Antibody Fv design against a bacterial bleomycin resistance protein

Target, the bleomycin resistance protein: MDVEDLAQLLHETAEHHGSFEAIAPPHDWWDWYAAYMRARESGSPPDDASAAAGRYMAEVKHVVVSPV

Starting Fv, with VH and VL each numbered sequentially: VH: QVQLVQSGAEVKKTGSSVKVSCKASGYTFNDYWIHWVRQAPGQALEWMGHFYPYYNKTKYNDKFKGRVTLTVDRSMSTAYMELSSLRSEDTAMYYCKTGGYFNDYWGQGTMVTVSS VL: DIVMTQSPDSLAVSLGERATINCKSSQSLLDSFFKKDDLTWYQQKPGQPPKLLIYWASNRASGVPDRFSGSGSGTDFTLTISSLQAEDVAVYYCQNDYNLVLTFGQGTKVEIK

Computed backbone of the complex, before any changes:
């Protein structure tokens, strides 16, 4: 992956992280970014990658989004 | 809503080529890998290759030894699989598929029959 | 390249009884980042494309009945149908996508007997 491709992926990742950030407790943003980017590079489209990142945060990092 | 619609059935002679189309809708075409998978009658599923429009990358199953060519038309949100030098053994149902960990989308299949 | 080997090749099971299908991979499918085994199970009925049943070795896809369960880790995986129904007659495939190469088992045909 060249620098331009990585920059594009980071930009996309930042855009999708906003929805998670809006409903999650304080967390390390790089954990969500890493999970999203790994899922994208493993063949997941954006919606699946966002879901995979959310599950990673909940199950591995124990960052649970607020219940209603 | 994600949908993959493939071109119709083909009947071909040995030695010719076939080009199957897969028109995608309901998602951003460039964000999804498109895989091509075939299945001969009564046989297992066999991966042929993939195209990733995001990075304009392809990967092929070496078993096909350059007989497979994968292309896309981004303006039409359509993927194409071309198989050349057809043999009777290439008689199969050909599928395009996409998706990720949690969601799985397949085209309806394109039957290609190759006869002498 | 990963090799996926299913057993048995075919299986006849009475209605309401348990069907068990095994899948063995030539190397570990564990994704150490997500802590999930990257193993997928598909159901395929005649004239239809495969349908997703299980992802990450043990997670049921949306709409899949509770009688379907996946288990195992590393290199050895199992699909279990706890009480076989008539509509479960199909061919079942295990699959992984290591390095974006889709690898399928040879399939297991399940029949009513």

All structures and binding outcomes described here were computed, not measured.

The first mutant carried VH Y54R in CDR-H2, where the tyrosine had rested against target Q8 and E12 and hydrogen bonded to E12. The predicted effect on binding was positive, and this became the working design. The arginine formed a salt bridge with target E12, which probably outweighed its closeness to the positive charge of target R40.

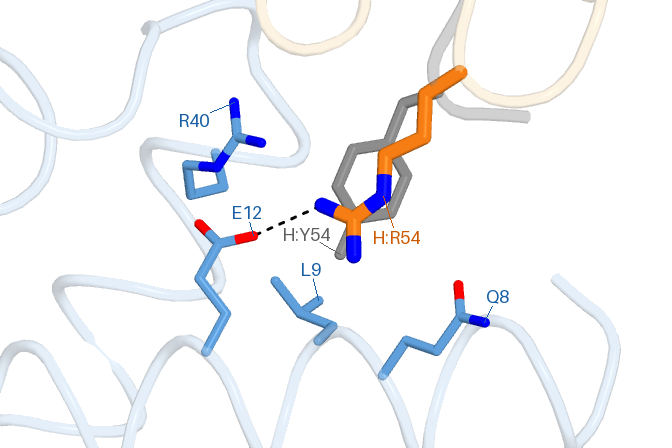
VH Y54R beside target Q8, L9, E12 and R40, with the old side chain in gray, the new one in orange and target residues in blue. The close-ups each come from a single predicted structure, whose polar contacts are dashed; a bond that most other predictions lack is treated as absent in the text.

VH G100P replaced a CDR-H3 glycine whose backbone hydrogen bonded to target D48. For predicted binding, the substitution was very harmful, and it was dropped. The mutant could not be placed reliably on the target. Proline has no amide hydrogen and restricts the backbone, so it may have disrupted both that bond and the shape of the loop.

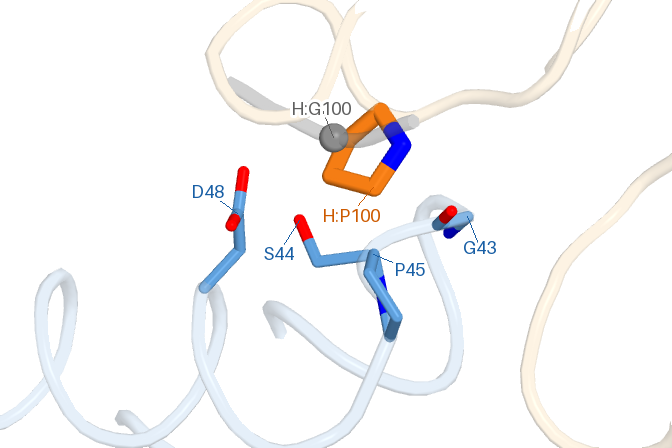
VH G100P overlaid on the earlier design's pose, with target G43, S44, P45 and D48.

VH W33Y was paired with VL D38L. The CDR-H1 tryptophan had lain against target R40 and G43, while the CDR-L1 aspartate had no consistent contact with the target. Modelled in the complex, the mutant seemed a weaker binder and was set aside. The tyrosine still reached target G43 but not R40. Either that loss or an indirect effect of the leucine could have been responsible.

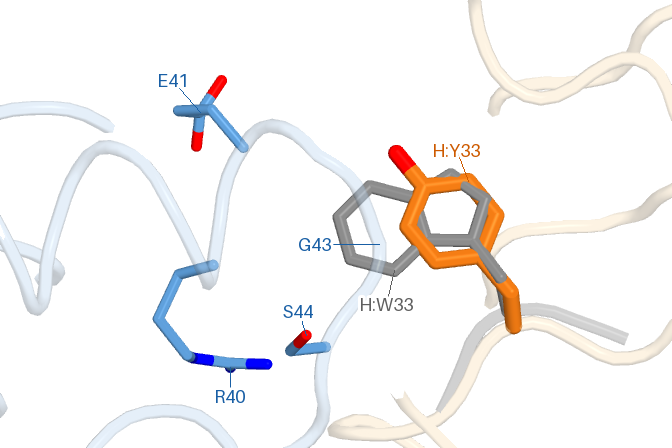
VH W33Y with target R40, E41, G43 and S44.

VH F102K changed a CDR-H3 residue that bonded to target D48 through its backbone and sat against target D48, A51, A52 and R55. Predicted affinity decreased sharply, so the phenylalanine stayed. No dependable binding pose emerged. A lysine was probably a poor match for a patch of two alanines bordered by an arginine.

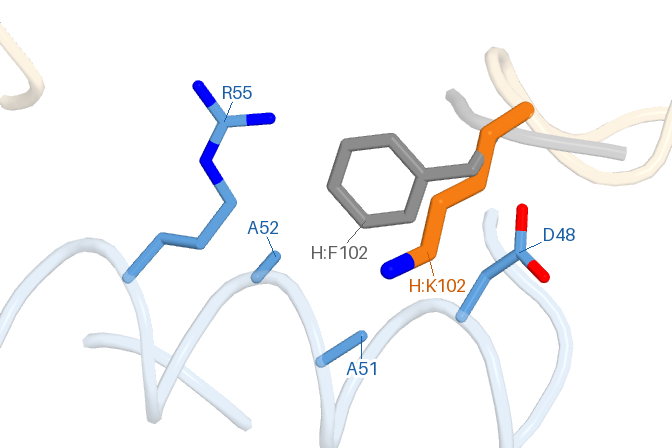
VH F102K overlaid on the earlier design's pose, with target D48, A51, A52 and R55.

VL W56Q and VL N59Y altered two CDR-L2 contacts with target R55, which the tryptophan had leaned on and the asparagine had hydrogen bonded. Their computed effect on binding was strongly negative, and neither was kept. The placement of the mutant was uncertain. Arginine pairs well with aromatic faces and hydrogen bond acceptors, and disturbing both partners at once may have left it poorly held.

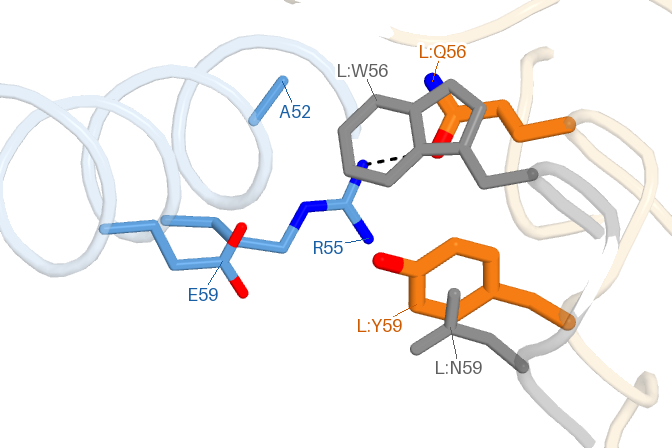
VL W56Q and N59Y with target A52, R55 and E59.

The next mutant combined VH Y55R in CDR-H2 with VH D104S in CDR-H3. The tyrosine had touched target D5, and the aspartate had no regular partner on the target. For modelled binding, the pair was beneficial, and both entered the working design. The arginine kept the D5 contact and added a salt bridge to target E41. Elsewhere, VH Y101 gained a backbone hydrogen bond to target S44, while VH F102 lost contact with target R55. A positive charge beside two acidic residues was a plausible source of the gain, although the serine may also have contributed.

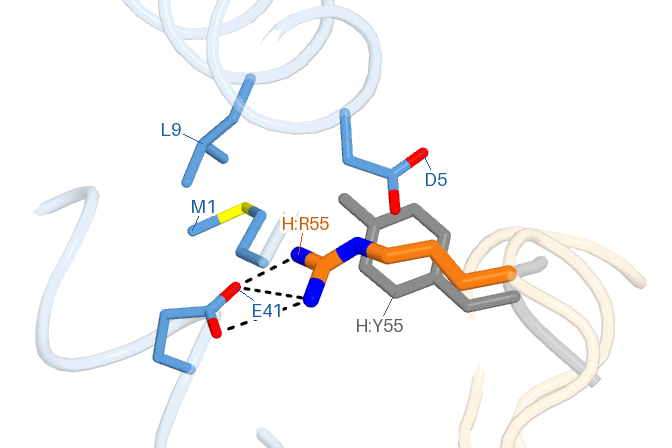
VH Y55R with target M1, D5, L9 and E41.

VH F102Y came with VL W56Q. The phenylalanine had covered target D48, A51 and A52, and the tryptophan had flanked target R55. In the model this mutant appeared a much weaker binder, and it was discarded. The tyrosine lost target A52 and the backbone bond to D48, and the glutamine only grazed R55. Hydrogen bonds from VH Y101 to target S44 and from VH N103 to target D48 also disappeared. Both substitutions added polarity where aromatic packing had been, and either could have loosened the site.

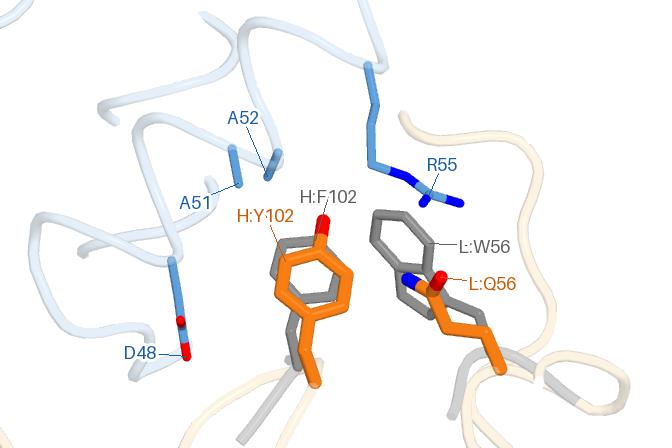
VH F102Y and VL W56Q with target D48, A51, A52 and R55.

VH G99R and VH N103S both lay in CDR-H3. The glycine had brushed target G43 and P45, and the asparagine had bonded to target D48 through its backbone and side chain. Predicted affinity was roughly maintained, and the working design did not change. The serine preserved both kinds of bond, while the arginine only skimmed the target loop from S42 to P45. Backbone bonds from VH G100 to target D48 and from VH Y101 to target S44 were lost. A small hydroxyl side chain thus seemed able to stand in for the asparagine.

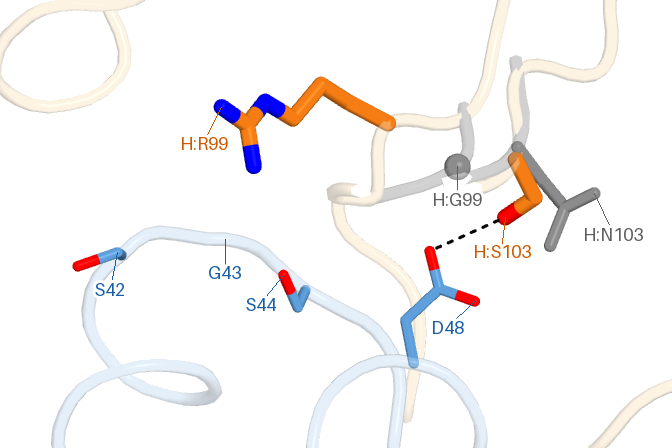
VH G99R and N103S with target S42, G43, S44 and D48.

VH Y52F and VH F102L changed a CDR-H2 tyrosine that hydrogen bonded to target R40 and the ring that lay over target D48, A51 and A52. The predicted effect on binding was strongly negative, and the pair was rejected. Without its hydroxyl, VH residue 52 hardly reached R40, and the leucine held D48 but neither alanine. Among other shifts, VH D31 lost its salt bridge to target R40. The leucine's reduced coverage suggested that hydrophobicity alone was not enough there, though its share of the loss could not be separated.

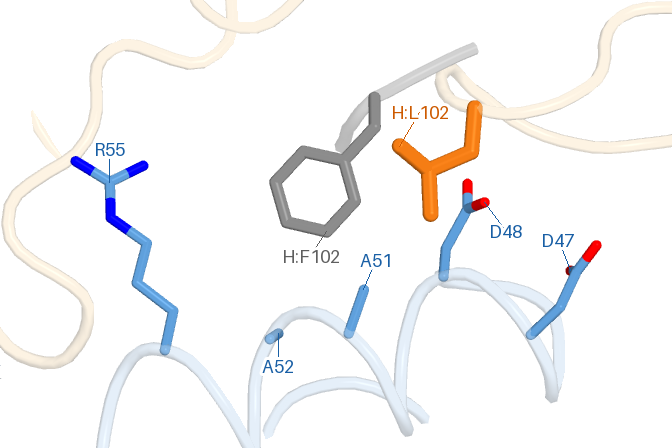
VH F102L with target D47, D48, A51, A52 and R55.

VH N103D was tested with VL F34K. The asparagine had hydrogen bonded to target D48, and the CDR-L1 phenylalanine had nestled among target A35, R38, A52 and Y56. For computed binding, the combination was very harmful, and it was not carried forward. The model gave no trustworthy pose. Charge repulsion was possible at both sites, with an aspartate introduced near target D48 and a lysine near target R38.

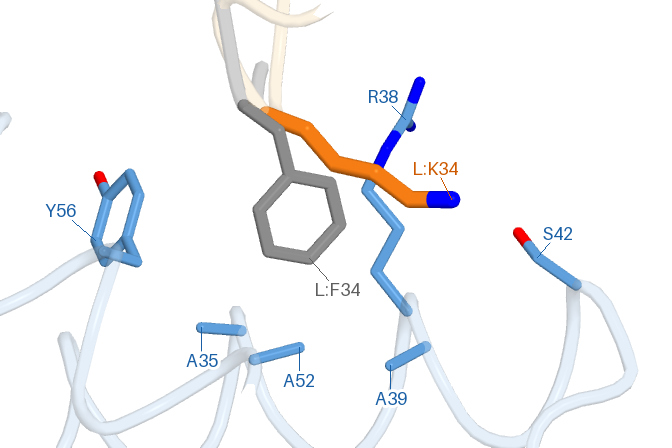
VL F34K overlaid on the earlier design's pose, with target A35, R38, A39, S42, A52 and Y56.

VH F102W and VL Y55F replaced the ring on target D48, A51 and A52 and a framework tyrosine that hydrogen bonded to target R55. The modelled mutant looked a far weaker binder, and both original residues were retained. The tryptophan kept the old contacts and also reached R55, but VL F55 no longer engaged the target. VH Y101 lost its contacts with target A39 and S44, and VH N103 lost a hydrogen bond to D48. The larger ring may have displaced its neighbours, or the missing hydroxyl may have been costly.

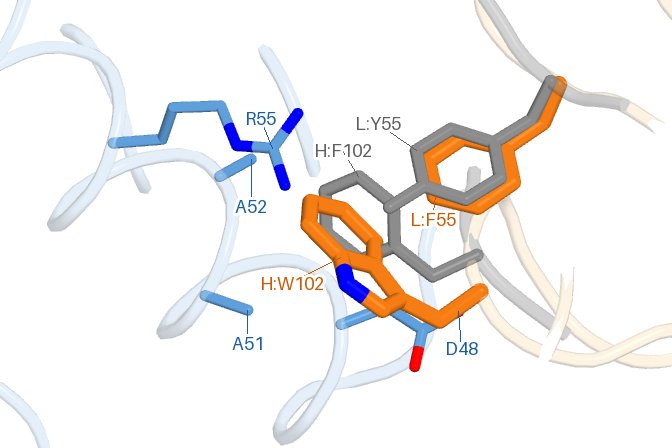
VH F102W and VL Y55F with target D48, A51, A52 and R55.

VH W33Y was then made alone, at a point when the tryptophan touched only target G43. Predicted affinity was about the same, and the tryptophan stayed. The tyrosine made the same contact, so either ring seemed adequate. This pointed to VL D38L as the likelier problem in the earlier pair, although the working design had changed in between.

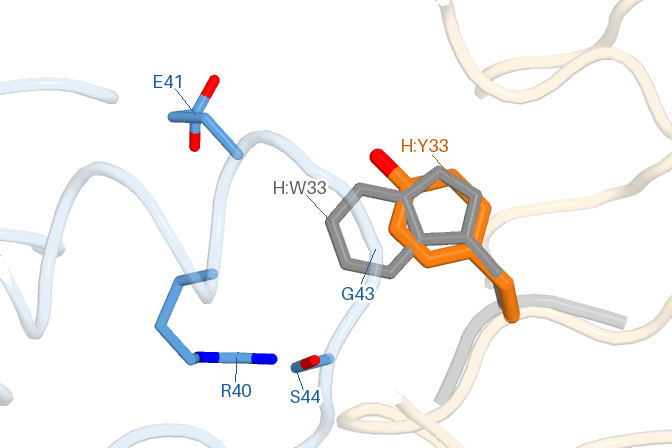
VH W33Y with target R40, E41, G43 and S44.

VH Y52E and VL Y55Q replaced tyrosines that hydrogen bonded to target R40 and R55, respectively. The computed effect on binding was negative, and neither was adopted. The glutamate sat near the like charge of target E41, and the glutamine made no lasting contact. VH W33 gained contacts with target E41 and S42, and VH Y101 a hydrogen bond to S42, but these apparently did not make up for the repulsion and the lost bonds.

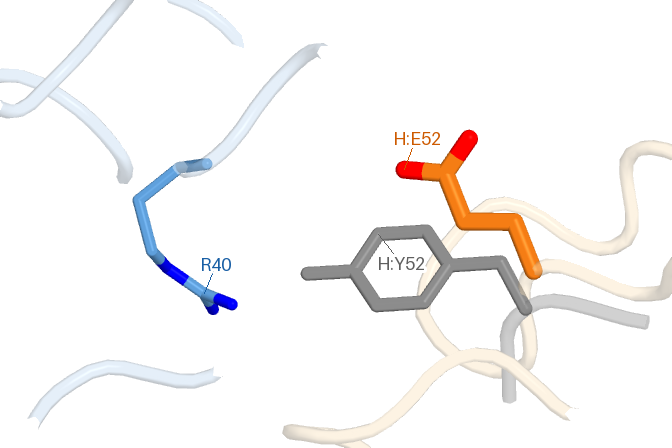
VH Y52E with target R40.

VH Y52D was combined with VH N103T, changing residues that hydrogen bonded to target R40 and D48, respectively. For predicted binding, the pair was beneficial, and both joined the working design. The threonine kept the backbone and side-chain bonds to D48 and also packed against it. The aspartate had no stable target contact, but VH W33 and Y101 both closed onto target S42, the latter with a hydrogen bond. Being shorter than glutamate, aspartate may have allowed this shift while staying clear of target E41. Neither substitution was tested alone.

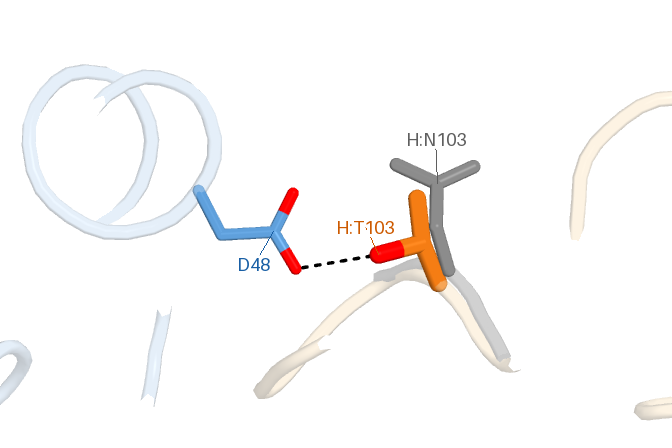
VH N103T with target D48.

VL F33W and VL F34H changed adjacent CDR-L1 rings. Both had touched target A35, R38 and Y56, with the first also on A34 and the second on A52. Expected affinity decreased greatly, and the phenylalanines were kept. The tryptophan lost target A34, and the histidine made no persistent contact. VH Y101 also lost its hydrogen bond to target S42, and VH T103 its packing on D48. Histidine was perhaps too small and polar for this surface, though the bulkier tryptophan could also have spoiled the fit.

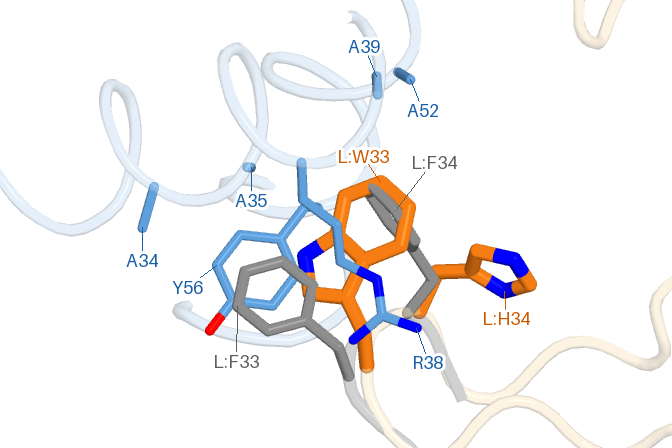
VL F33W and F34H with target A34, A35, R38, A39, A52 and Y56.

The best design carried VH Y52D, Y54R, Y55R, N103T and D104S. It was predicted to bind far better than the starting Fv, and its interface was modelled with confidence.

Final Fv: VH: QVQLVQSGAEVKKTGSSVKVSCKASGYTFNDYWIHWVRQAPGQALEWMGHFDPRRNKTKYNDKFKGRVTLTVDRSMSTAYMELSSLRSEDTAMYYCKTGGYFTSYWGQGTMVTVSS VL: DIVMTQSPDSLAVSLGERATINCKSSQSLLDSFFKKDDLTWYQQKPGQPPKLLIYWASNRASGVPDRFSGSGSGTDFTLTISSLQAEDVAVYYCQNDYNLVLTFGQGTKVEIK

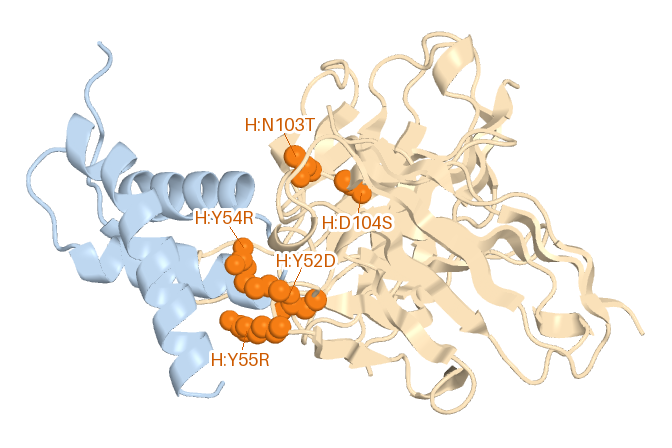
The whole final complex, with the target in pale blue, the binder in pale orange and the side chains that differ from the start as orange spheres.

Overall, the predictions favored a CDR-H3 that held target D48 through the backbone of VH residues 100 to 103. That meant glycine at 100, tyrosine at 101, phenylalanine at 102 over target A51 and A52, and a small neutral hydrogen bonding residue such as threonine at 103. In VL, they favored F33 and F34 on the surface around target A35 and Y56, and Y55, W56 and N59 around target R55, although this evidence came entirely from paired substitutions.

In CDR-H2, the predictions favored arginines at VH 54 and 55, near the target's acidic residues. The final model retained the salt bridge from VH R55 to target E41, though not the one from VH R54 to target E12. VH 33 accepted tryptophan or tyrosine, and VH 52 accepted aspartate alongside N103T. The changes to avoid, by these predictions, were proline at VH 100, replacement of VH F102, charged or polar residues in place of the VL aromatic contacts, and loss of the groups surrounding target R55.